Mutational analysis of an antibody Fv against a CopY family regulator

The target is a CopY family transcriptional regulator from an unclassified Streptomyces. The site addressed by the antibody Fv is a largely helical surface, bordered by β-strands and an arginine-rich loop.

Target sequence: MADRTTGGAGHSRRRGRGALEAEMLGALRQASTPATVGWVQERLGGDLAYTTVMTILTRLHAKGAVVRERVGQSFQWTLISRGAP

Starting Fv: VH: EVQLQESGPSLVKPSQTLSLTCSVTGDSITNDFWSWIRKFPGNKLEYMGYITLDGDTVYHPSLKSRISITRDTSKNQHYLQLSSVTTEDTATYYCANFIGEYWGEGTLVTVSA VL: DIVLTQSPATLSVTPGDSVSLSCRASQSDDIDIHWYQQKSHESPRLLIKYDSQLASGIPSRFSGSGSGTDFTLSINSVETEDFGMYFCQQDYYDSITFGGGTKLEIK

Predicted complex (target, then binder):
Amino acid sequence: MADRTTGGAGHSRRRGRGALEAEMLGALRQASTPATVGWVQERLGGDLAYTTVMTILTRLHAKGAVVRERVGQSFQWTLISRGAP
Amino acid sequence: EVQLQESGPSLVKPSQTLSLTCSVTGDSITNDFWSWIRKFPGNKLEYMGYITLDGDTVYHPSLKSRISITRDTSKNQHYLQLSSVTTEDTATYYCANFIGEYWGEGTLVTVSA
Amino acid sequence: DIVLTQSPATLSVTPGDSVSLSCRASQSDDIDIHWYQQKSHESPRLLIKYDSQLASGIPSRFSGSGSGTDFTLSINSVETEDFGMYFCQQDYYDSITFGGGTKLEIK
């Protein structure tokens, strides 16, 4: 009979500077296509506001870590690829 | 070069709505977030809110019941409306892009009976 | 909300002095600090973004440093054009607030 008790699960801890950005970059690395803000939001557990995710992605773009492309009235986001053939 | 210019009335009566326009040249407003900031007498700055790439808005909690930020992408303008003003809303109003690389010249708005 | 406390409120110096302006945040997690200068009758001017990155066109005598809750704007050899107000601004998620400012004035 498996014991399902795990300590610390299920609460949102405040992340150190850069940890949230690293989580977003990790999510984008797992995306098979350019990602929307909503897709990233869901991948991070959905407890961040849509506008918060958009704001952080915009920060990452300003830092040169991601690119964005307008598709219709919104943007889709991808990592900047290093060492691509 | 990106340039911003605020326009609107310099005098507004209490209980009226303050309406300001920010005209942007040199880039499309759909390529950045655009903000309204005000400076009170005494050199205190307040970040009032911003409009995102998708046209969604984020407002300072103390202003949320009275503030509206909108845009018109065809005119490359964004707008501030602040309703039910009092003399405590007397300030210099600035528009800027999100991280403050570009600022308008600012416009003093006096709220006085 | 994150509160930014700037100190000192006023700093009186002679041109040529090197100075440090303090900005302390009430919370430390995932916060970026930007620094602005505002001279009389001018709009704010971005000096430092993301804690330590010098903004375009800003002289190298300005620098930013810090981590956690304590952030510093340094001016090496203050020039006469540097007098005015200095503000820090935080960017935490979608919460954006300014510090109360430090006035840099001639002694």

The structures and binding effects described here, however plausible, are computed predictions and have not been measured. Antibody residues are marked HC (heavy chain) or LC (light chain), and unmarked residues belong to the target. Numbering is sequential along each chain. Each design is made from, and compared with, the parent sequence, meaning the best sequence so far.

(1) LC Tyr92Ala and LC Tyr93Gly remove two rings from CDR-L3, the first lying against Arg14 and the second against Leu20, Leu48 and Thr52. The design ranks far worse. No reliable binding mode emerges; lost packing and a more flexible loop may both contribute.

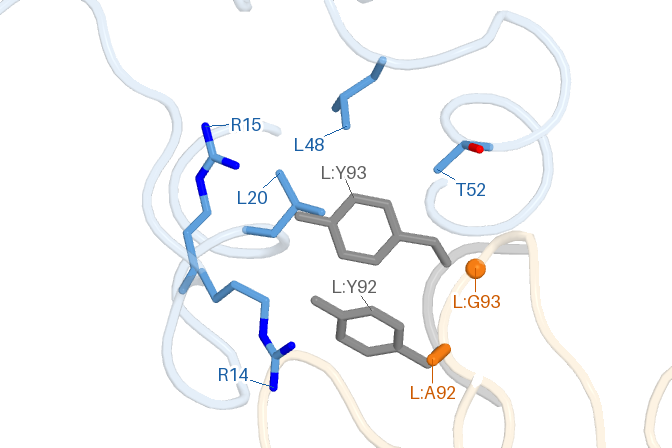
LC Tyr92Ala and LC Tyr93Gly overlaid on the parent pose near Arg14 and Leu20, with old side chains gray, new ones orange and target residues blue. Each close-up shows one of several predicted models, with close polar atoms joined by dashes; some don't hold up in repeat predictions, and the text doesn't count them.

(2) LC Tyr93Gln alone replaces the ring that contacts Leu20, Leu48 and Thr52. The mutation is predicted to be tolerated, but is not retained. Glutamine rests against Leu20 and Ile56 while its backbone hydrogen-bonds to Arg59, suggesting that this position does not need an aromatic residue.

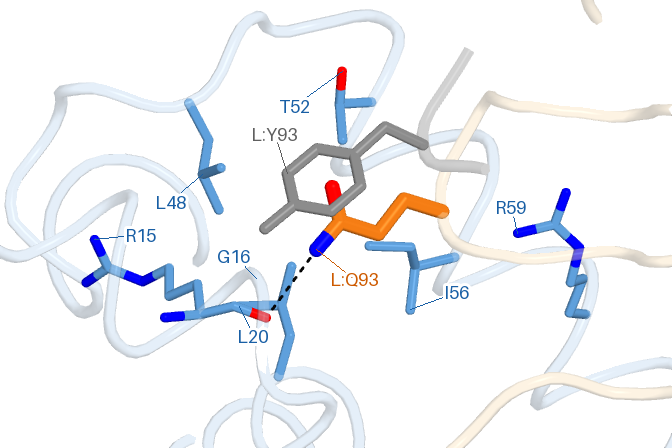
LC Tyr93Gln with Leu20, Ile56 and Arg59.

(3) LC Ile31Pro alters a CDR-L1 residue with no persistent target contact, and LC Tyr50Ile removes a CDR-L2 ring from Lys63. The modelled interaction gets weaker, and the Fv cannot be placed with confidence. Either a distorted loop or lost packing against the lysine could be responsible.

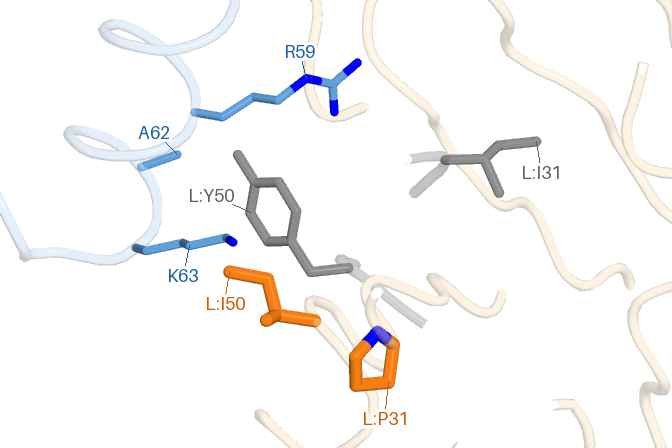
LC Ile31Pro and LC Tyr50Ile with Arg59, Ala62 and Lys63.

(4) HC Leu53Met changes the CDR-H2 residue seated among Met54, Arg68, Phe75 and Trp77, while HC Phe98Pro removes a CDR-H3 ring from Thr55. The ranking is essentially unchanged, and the parent sequence stands. Methionine touches Met54, Thr58 and Phe75, whereas proline makes no lasting contact. New interactions elsewhere may compensate: HC Asn31 bonds to Arg70, and LC Asp32 and LC Tyr92 meet Arg17.

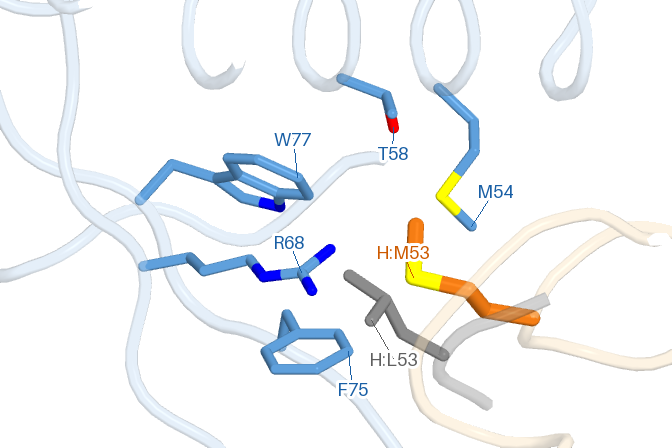
HC Leu53Met with Met54, Thr58, Phe75 and Trp77.

(5) HC Phe98Met and LC Tyr50Ala replace the rings contacting Thr55 and Lys63, respectively. The pair is computed to be strongly unfavorable and yields no dependable complex. Both designs lacking LC Tyr50 fare poorly, which hints that this ring matters, although neither isolates it.

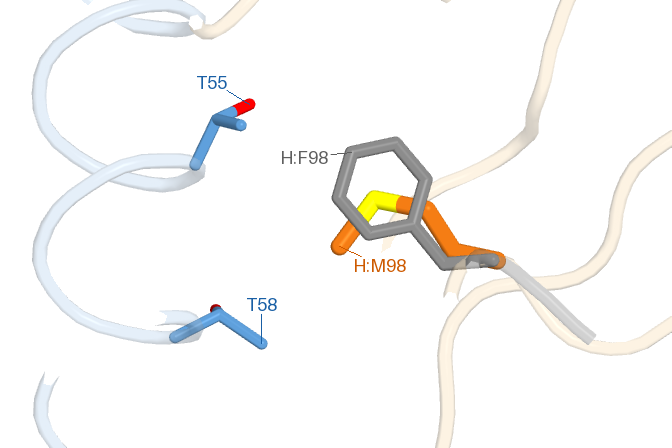
HC Phe98Met overlaid on the parent pose near Thr55 and Thr58.

(6) HC Asn31Pro changes a CDR-H1 residue whose backbone bonds to Arg68, and LC Tyr93Leu replaces the ring beside Leu20, Leu48 and Thr52. This design ranks worse, with no well-defined orientation. Since LC position 93 accepts glutamine, backbone restriction by proline is the likelier cause, though it is not tested alone.

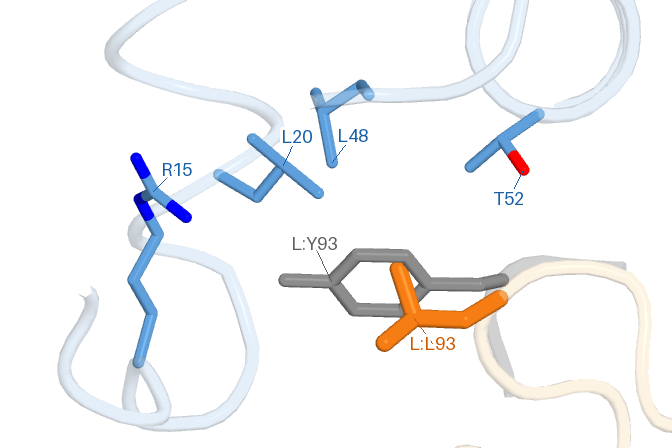
LC Tyr93Leu overlaid on the parent pose near Leu20, Leu48 and Thr52.

(7) LC Asp30Glu lengthens a CDR-L1 acid lying against Gly16 and Arg17. The predicted effect is neutral, so aspartate stays. Glutamate contacts Gly18 and hydrogen-bonds to its backbone; either acid apparently suits this basic loop.

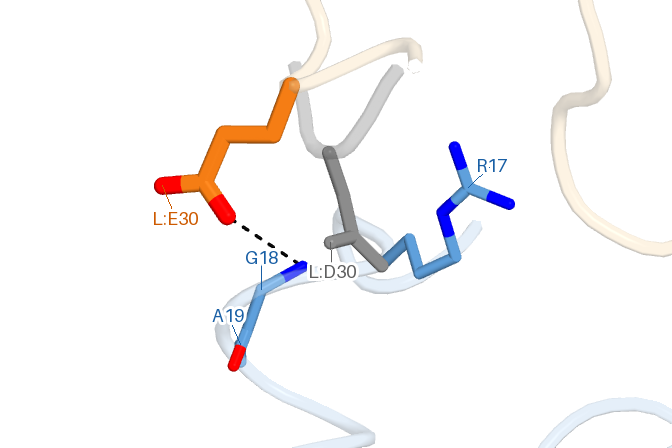
LC Asp30Glu near Arg17 and Gly18, with the parent Fv overlaid on the new pose.

(8) LC Asp91Glu extends a CDR-L3 acid that only grazes Arg59. The design ranks level with the parent sequence and is set aside. Glutamate packs against Arg59 and forms a salt bridge, a gain perhaps offset by the cost of ordering and desolvating the longer side chain.

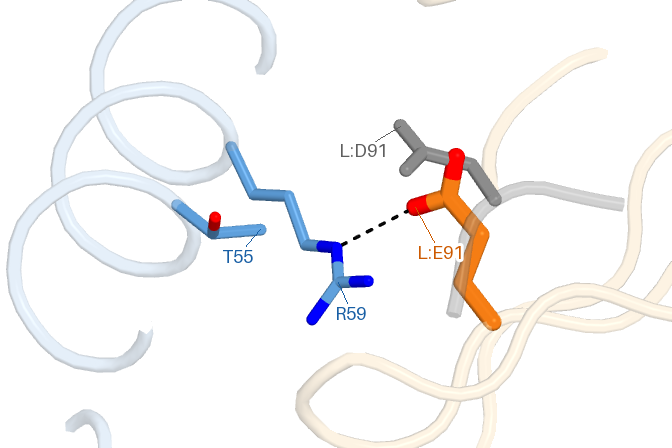
LC Asp91Glu with Thr55 and Arg59.

(9) LC Asp94Thr replaces a CDR-L3 acid in marginal contact with Thr51 and Thr52. The modelled interaction gets much stronger, and the mutation enters the parent sequence. Threonine fits against Thr52 and Thr55, although HC Asp54 loses contact with Met54 and HC Val58 with Thr51. A small neutral residue probably suits this threonine-rich surface better than a carboxylate with no countercharge.

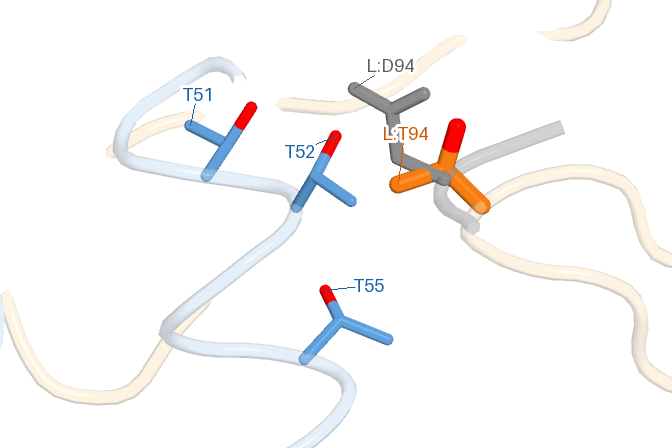
LC Asp94Thr with Thr51, Thr52 and Thr55.

(10) LC Asp32Ser and LC Asp91Gln neutralize two acids. The first pairs with Lys63 while lying near the like-charged Glu21, and the second now forms a salt bridge with Arg59. The design ranks far worse. No convincing complex is obtained, plausibly because both salt bridges are removed at once.

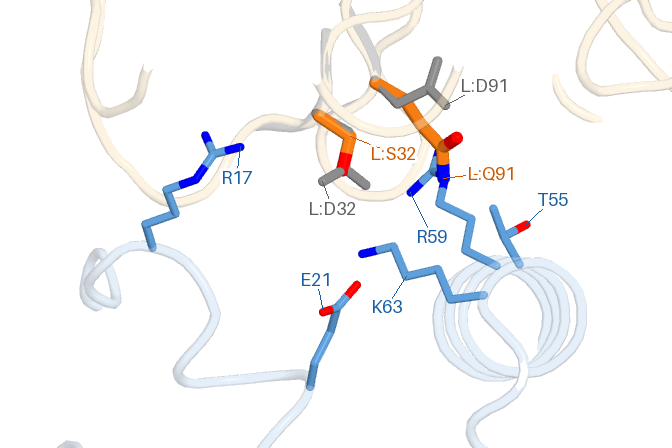
LC Asp32Ser and LC Asp91Gln overlaid on the parent pose near Glu21, Arg59 and Lys63.

(11) LC Asp32Asn converts only the acid near Lys63 and Glu21, giving an amide of similar size. This is predicted to be damaging. A hydrogen bond to Lys63 replaces the salt bridge, while HC Asp54 regains Met54 and LC Tyr50 reaches Arg59. The ion pair seems to be worth more than relief from repulsion by Glu21.

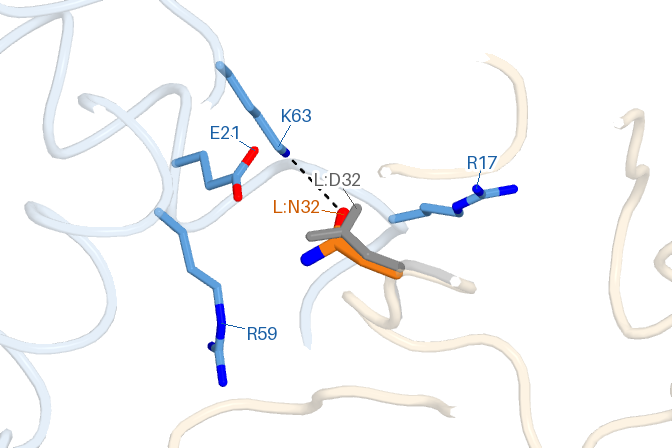
LC Asp32Asn with Glu21 and Lys63.

(12) LC Tyr93Asp replaces a residue that now contacts Leu20 and bonds through its backbone to Arg59. The mutation is computed to be unfavorable. Aspartate keeps the backbone bond and pairs with Arg13, and HC Val58 returns to Thr51. Given the earlier tolerance of glutamine, a charge may be poorly accommodated near the nonpolar Leu20.

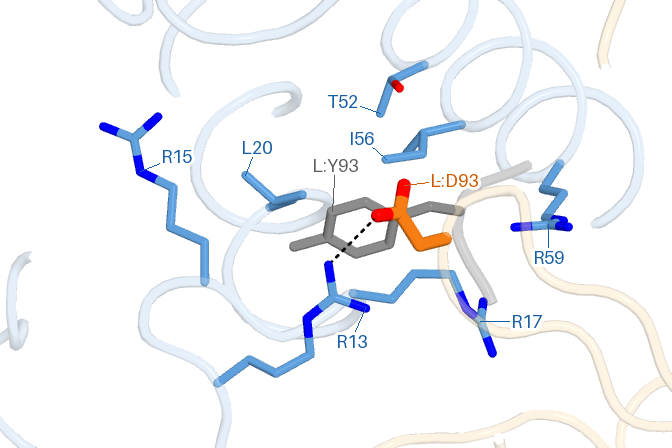
LC Tyr93Asp with Arg13, Leu20 and Arg59.

(13) LC Asp91Glu recurs, this time where aspartate already forms a salt bridge with Arg59. The ranking hardly moves, and the parent sequence is kept. Glutamate preserves the bridge, HC Asp54 gains Met54, and HC Phe98 loses Arg59. Side-chain length appears to matter little between the two acids.

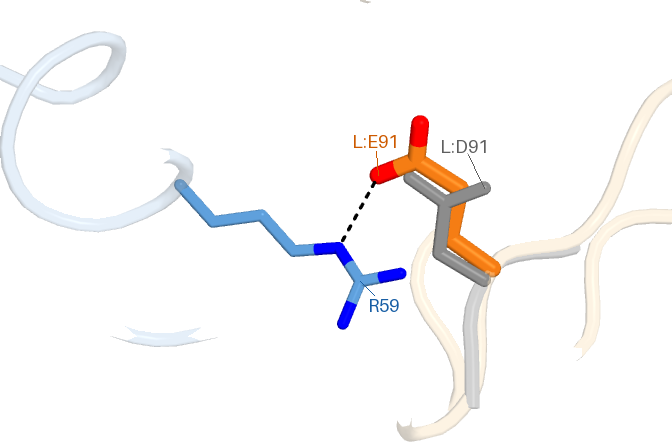
LC Asp91Glu with Arg59.

(14) LC Asp30Ser removes an acid that touches Arg17 and bonds to the Gly18 backbone. The modelled interaction weakens. Serine lies against Gly16 and Arg17 and bonds to the latter through its own backbone, but the Gly18 bond is gone. As glutamate is tolerated here, negative charge beside the arginine-rich loop probably helps.

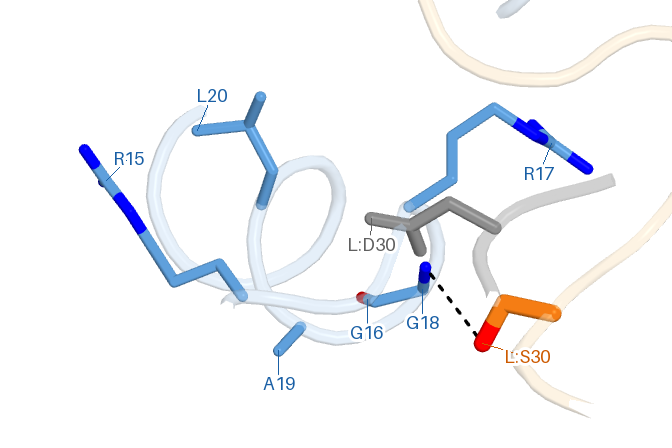
LC Asp30Ser with Gly16, Arg17 and Gly18.

(15) HC Leu53Phe enlarges the residue among Met54, Arg68, Phe75 and Trp77. The design ranks better and becomes the parent sequence. Phenylalanine keeps the same neighbors, while HC Asp54 meets Met54 and HC Asp56 exchanges packing against Thr51 for a hydrogen bond. The ring may fill this partly aromatic patch more completely than leucine.

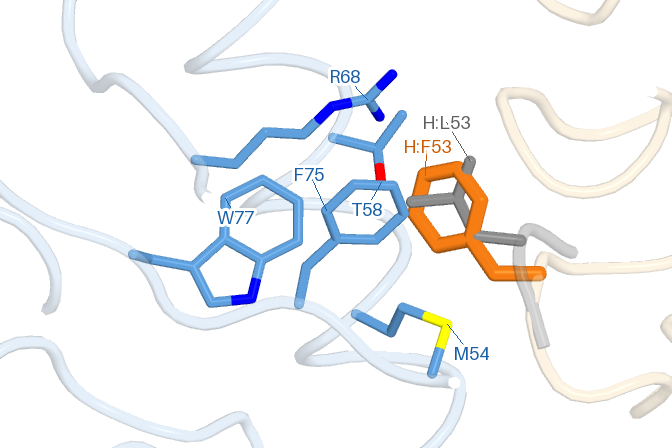
HC Leu53Phe with Met54, Arg68, Phe75 and Trp77.

(16) LC Asp30Ser, at an acid now only brushing Arg17 and Gly18, is combined with LC Tyr93Trp. The tyrosine contacts Arg15, Leu20 and Thr52, with hydrogen bonds to the Arg15 backbone and from its own backbone to Arg59. The combination is predicted to be damaging. The serine backbone bonds to Arg17; tryptophan touches Arg17, Leu20 and Leu48 and keeps only the Arg59 bond, while HC Asp56 loses its bond to Thr51. Serine is unfavorable alone in design 14, so tryptophan need not be the cause.

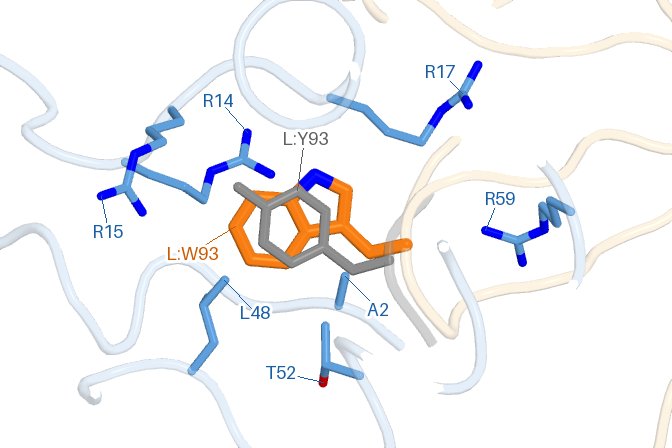
LC Tyr93Trp with Arg15, Arg17, Leu48 and Arg59.

(17) HC Phe98Leu shrinks a residue spanning Thr55, Thr58 and Arg59, and LC Ile96Tyr enlarges one that scarcely reaches Arg59. The result ranks worse. Leucine has no stable contact, whereas tyrosine meets Thr55 and bonds to Arg59. LC Asp30 and LC Tyr50 gain packing, but CDR-H2 loses its Arg68 contact and its hydrogen bonds to target Tyr50 and Thr51. Repacking the center may therefore unsettle the heavy chain.

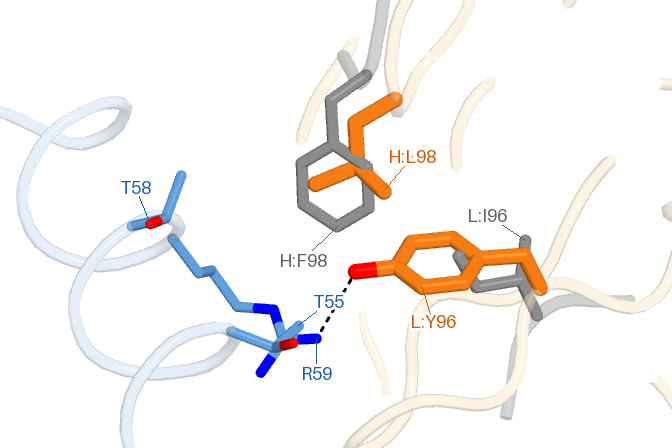
HC Phe98Leu and LC Ile96Tyr with Thr55, Thr58 and Arg59.

(18) HC Asp56Arg reverses the charge of a CDR-H2 residue bonded to Thr51, and LC Tyr93Leu replaces the ring against Arg15, Leu20 and Thr52. Together they are predicted to be advantageous, and both are retained. Arginine lies against target Tyr50, and leucine keeps only the backbone bond to Arg59. HC Asp54 loses its bond to target Tyr50, and HC Phe98 its Thr58 contact. A cation–π interaction is conceivable, but the contacts do not readily explain the gain, and neither mutation is isolated.

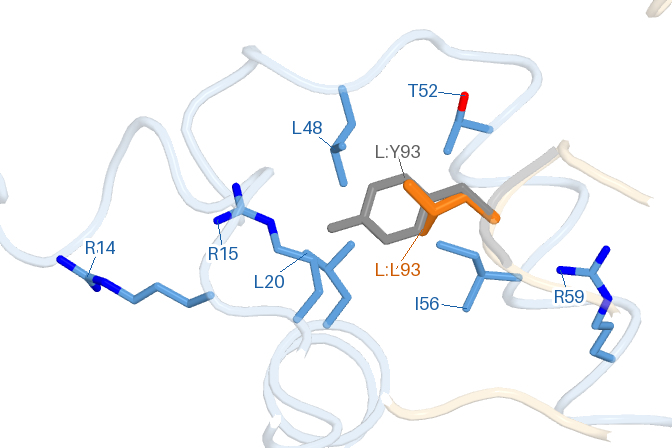
LC Tyr93Leu with Arg15, Leu20, Thr52 and Arg59.

Design 18 is the best overall, carrying HC Leu53Phe, HC Asp56Arg, LC Tyr93Leu and LC Asp94Thr. It ranks far better than the starting Fv, and its interface is predicted with confidence.

Final Fv: VH: EVQLQESGPSLVKPSQTLSLTCSVTGDSITNDFWSWIRKFPGNKLEYMGYITFDGRTVYHPSLKSRISITRDTSKNQHYLQLSSVTTEDTATYYCANFIGEYWGEGTLVTVSA VL: DIVLTQSPATLSVTPGDSVSLSCRASQSDDIDIHWYQQKSHESPRLLIKYDSQLASGIPSRFSGSGSGTDFTLSINSVETEDFGMYFCQQDYLTSITFGGGTKLEIK

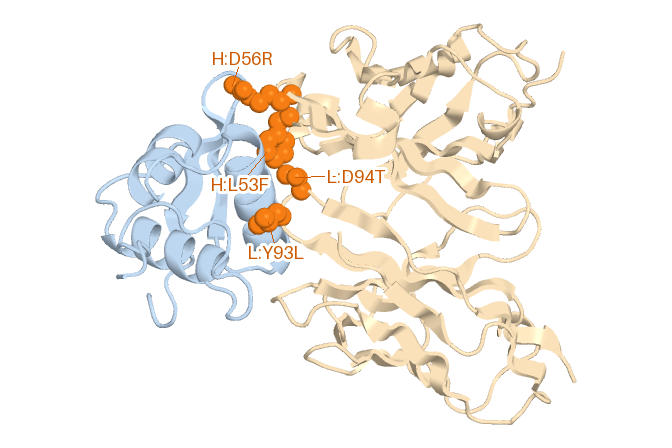
The final complex, with the target pale blue, the Fv pale orange and the mutated side chains as orange spheres.

Against this target, the predictions favor acids facing the basic residues and neutral groups facing the threonine-rich surface. LC Asp32 pairs with Lys63, either acid at LC position 91 pairs with Arg59, and an acid at LC position 30 suits the loop around Gly18. Threonine at LC position 94, beside Thr52, gives the largest computed gain, and phenylalanine is preferred to leucine at HC position 53, against Met54, Phe75 and Trp77. HC Arg56 and LC Leu93 are supported only as a pair.

The modelled interface also rests on hydrogen bonds from HC Thr30 and HC Asn31 to the strand arginines, and on the rings of HC Phe33, HC Tyr50, HC Phe98 and LC Tyr50 along the helical surface. The predictions argue against negative charge at LC positions 93 and 94 and against neutralizing LC positions 30 and 32. On the less certain evidence of paired mutations, they also disfavor proline at position 31 of either antibody chain, loss of LC Tyr50, and truncation of both CDR-L3 tyrosines together.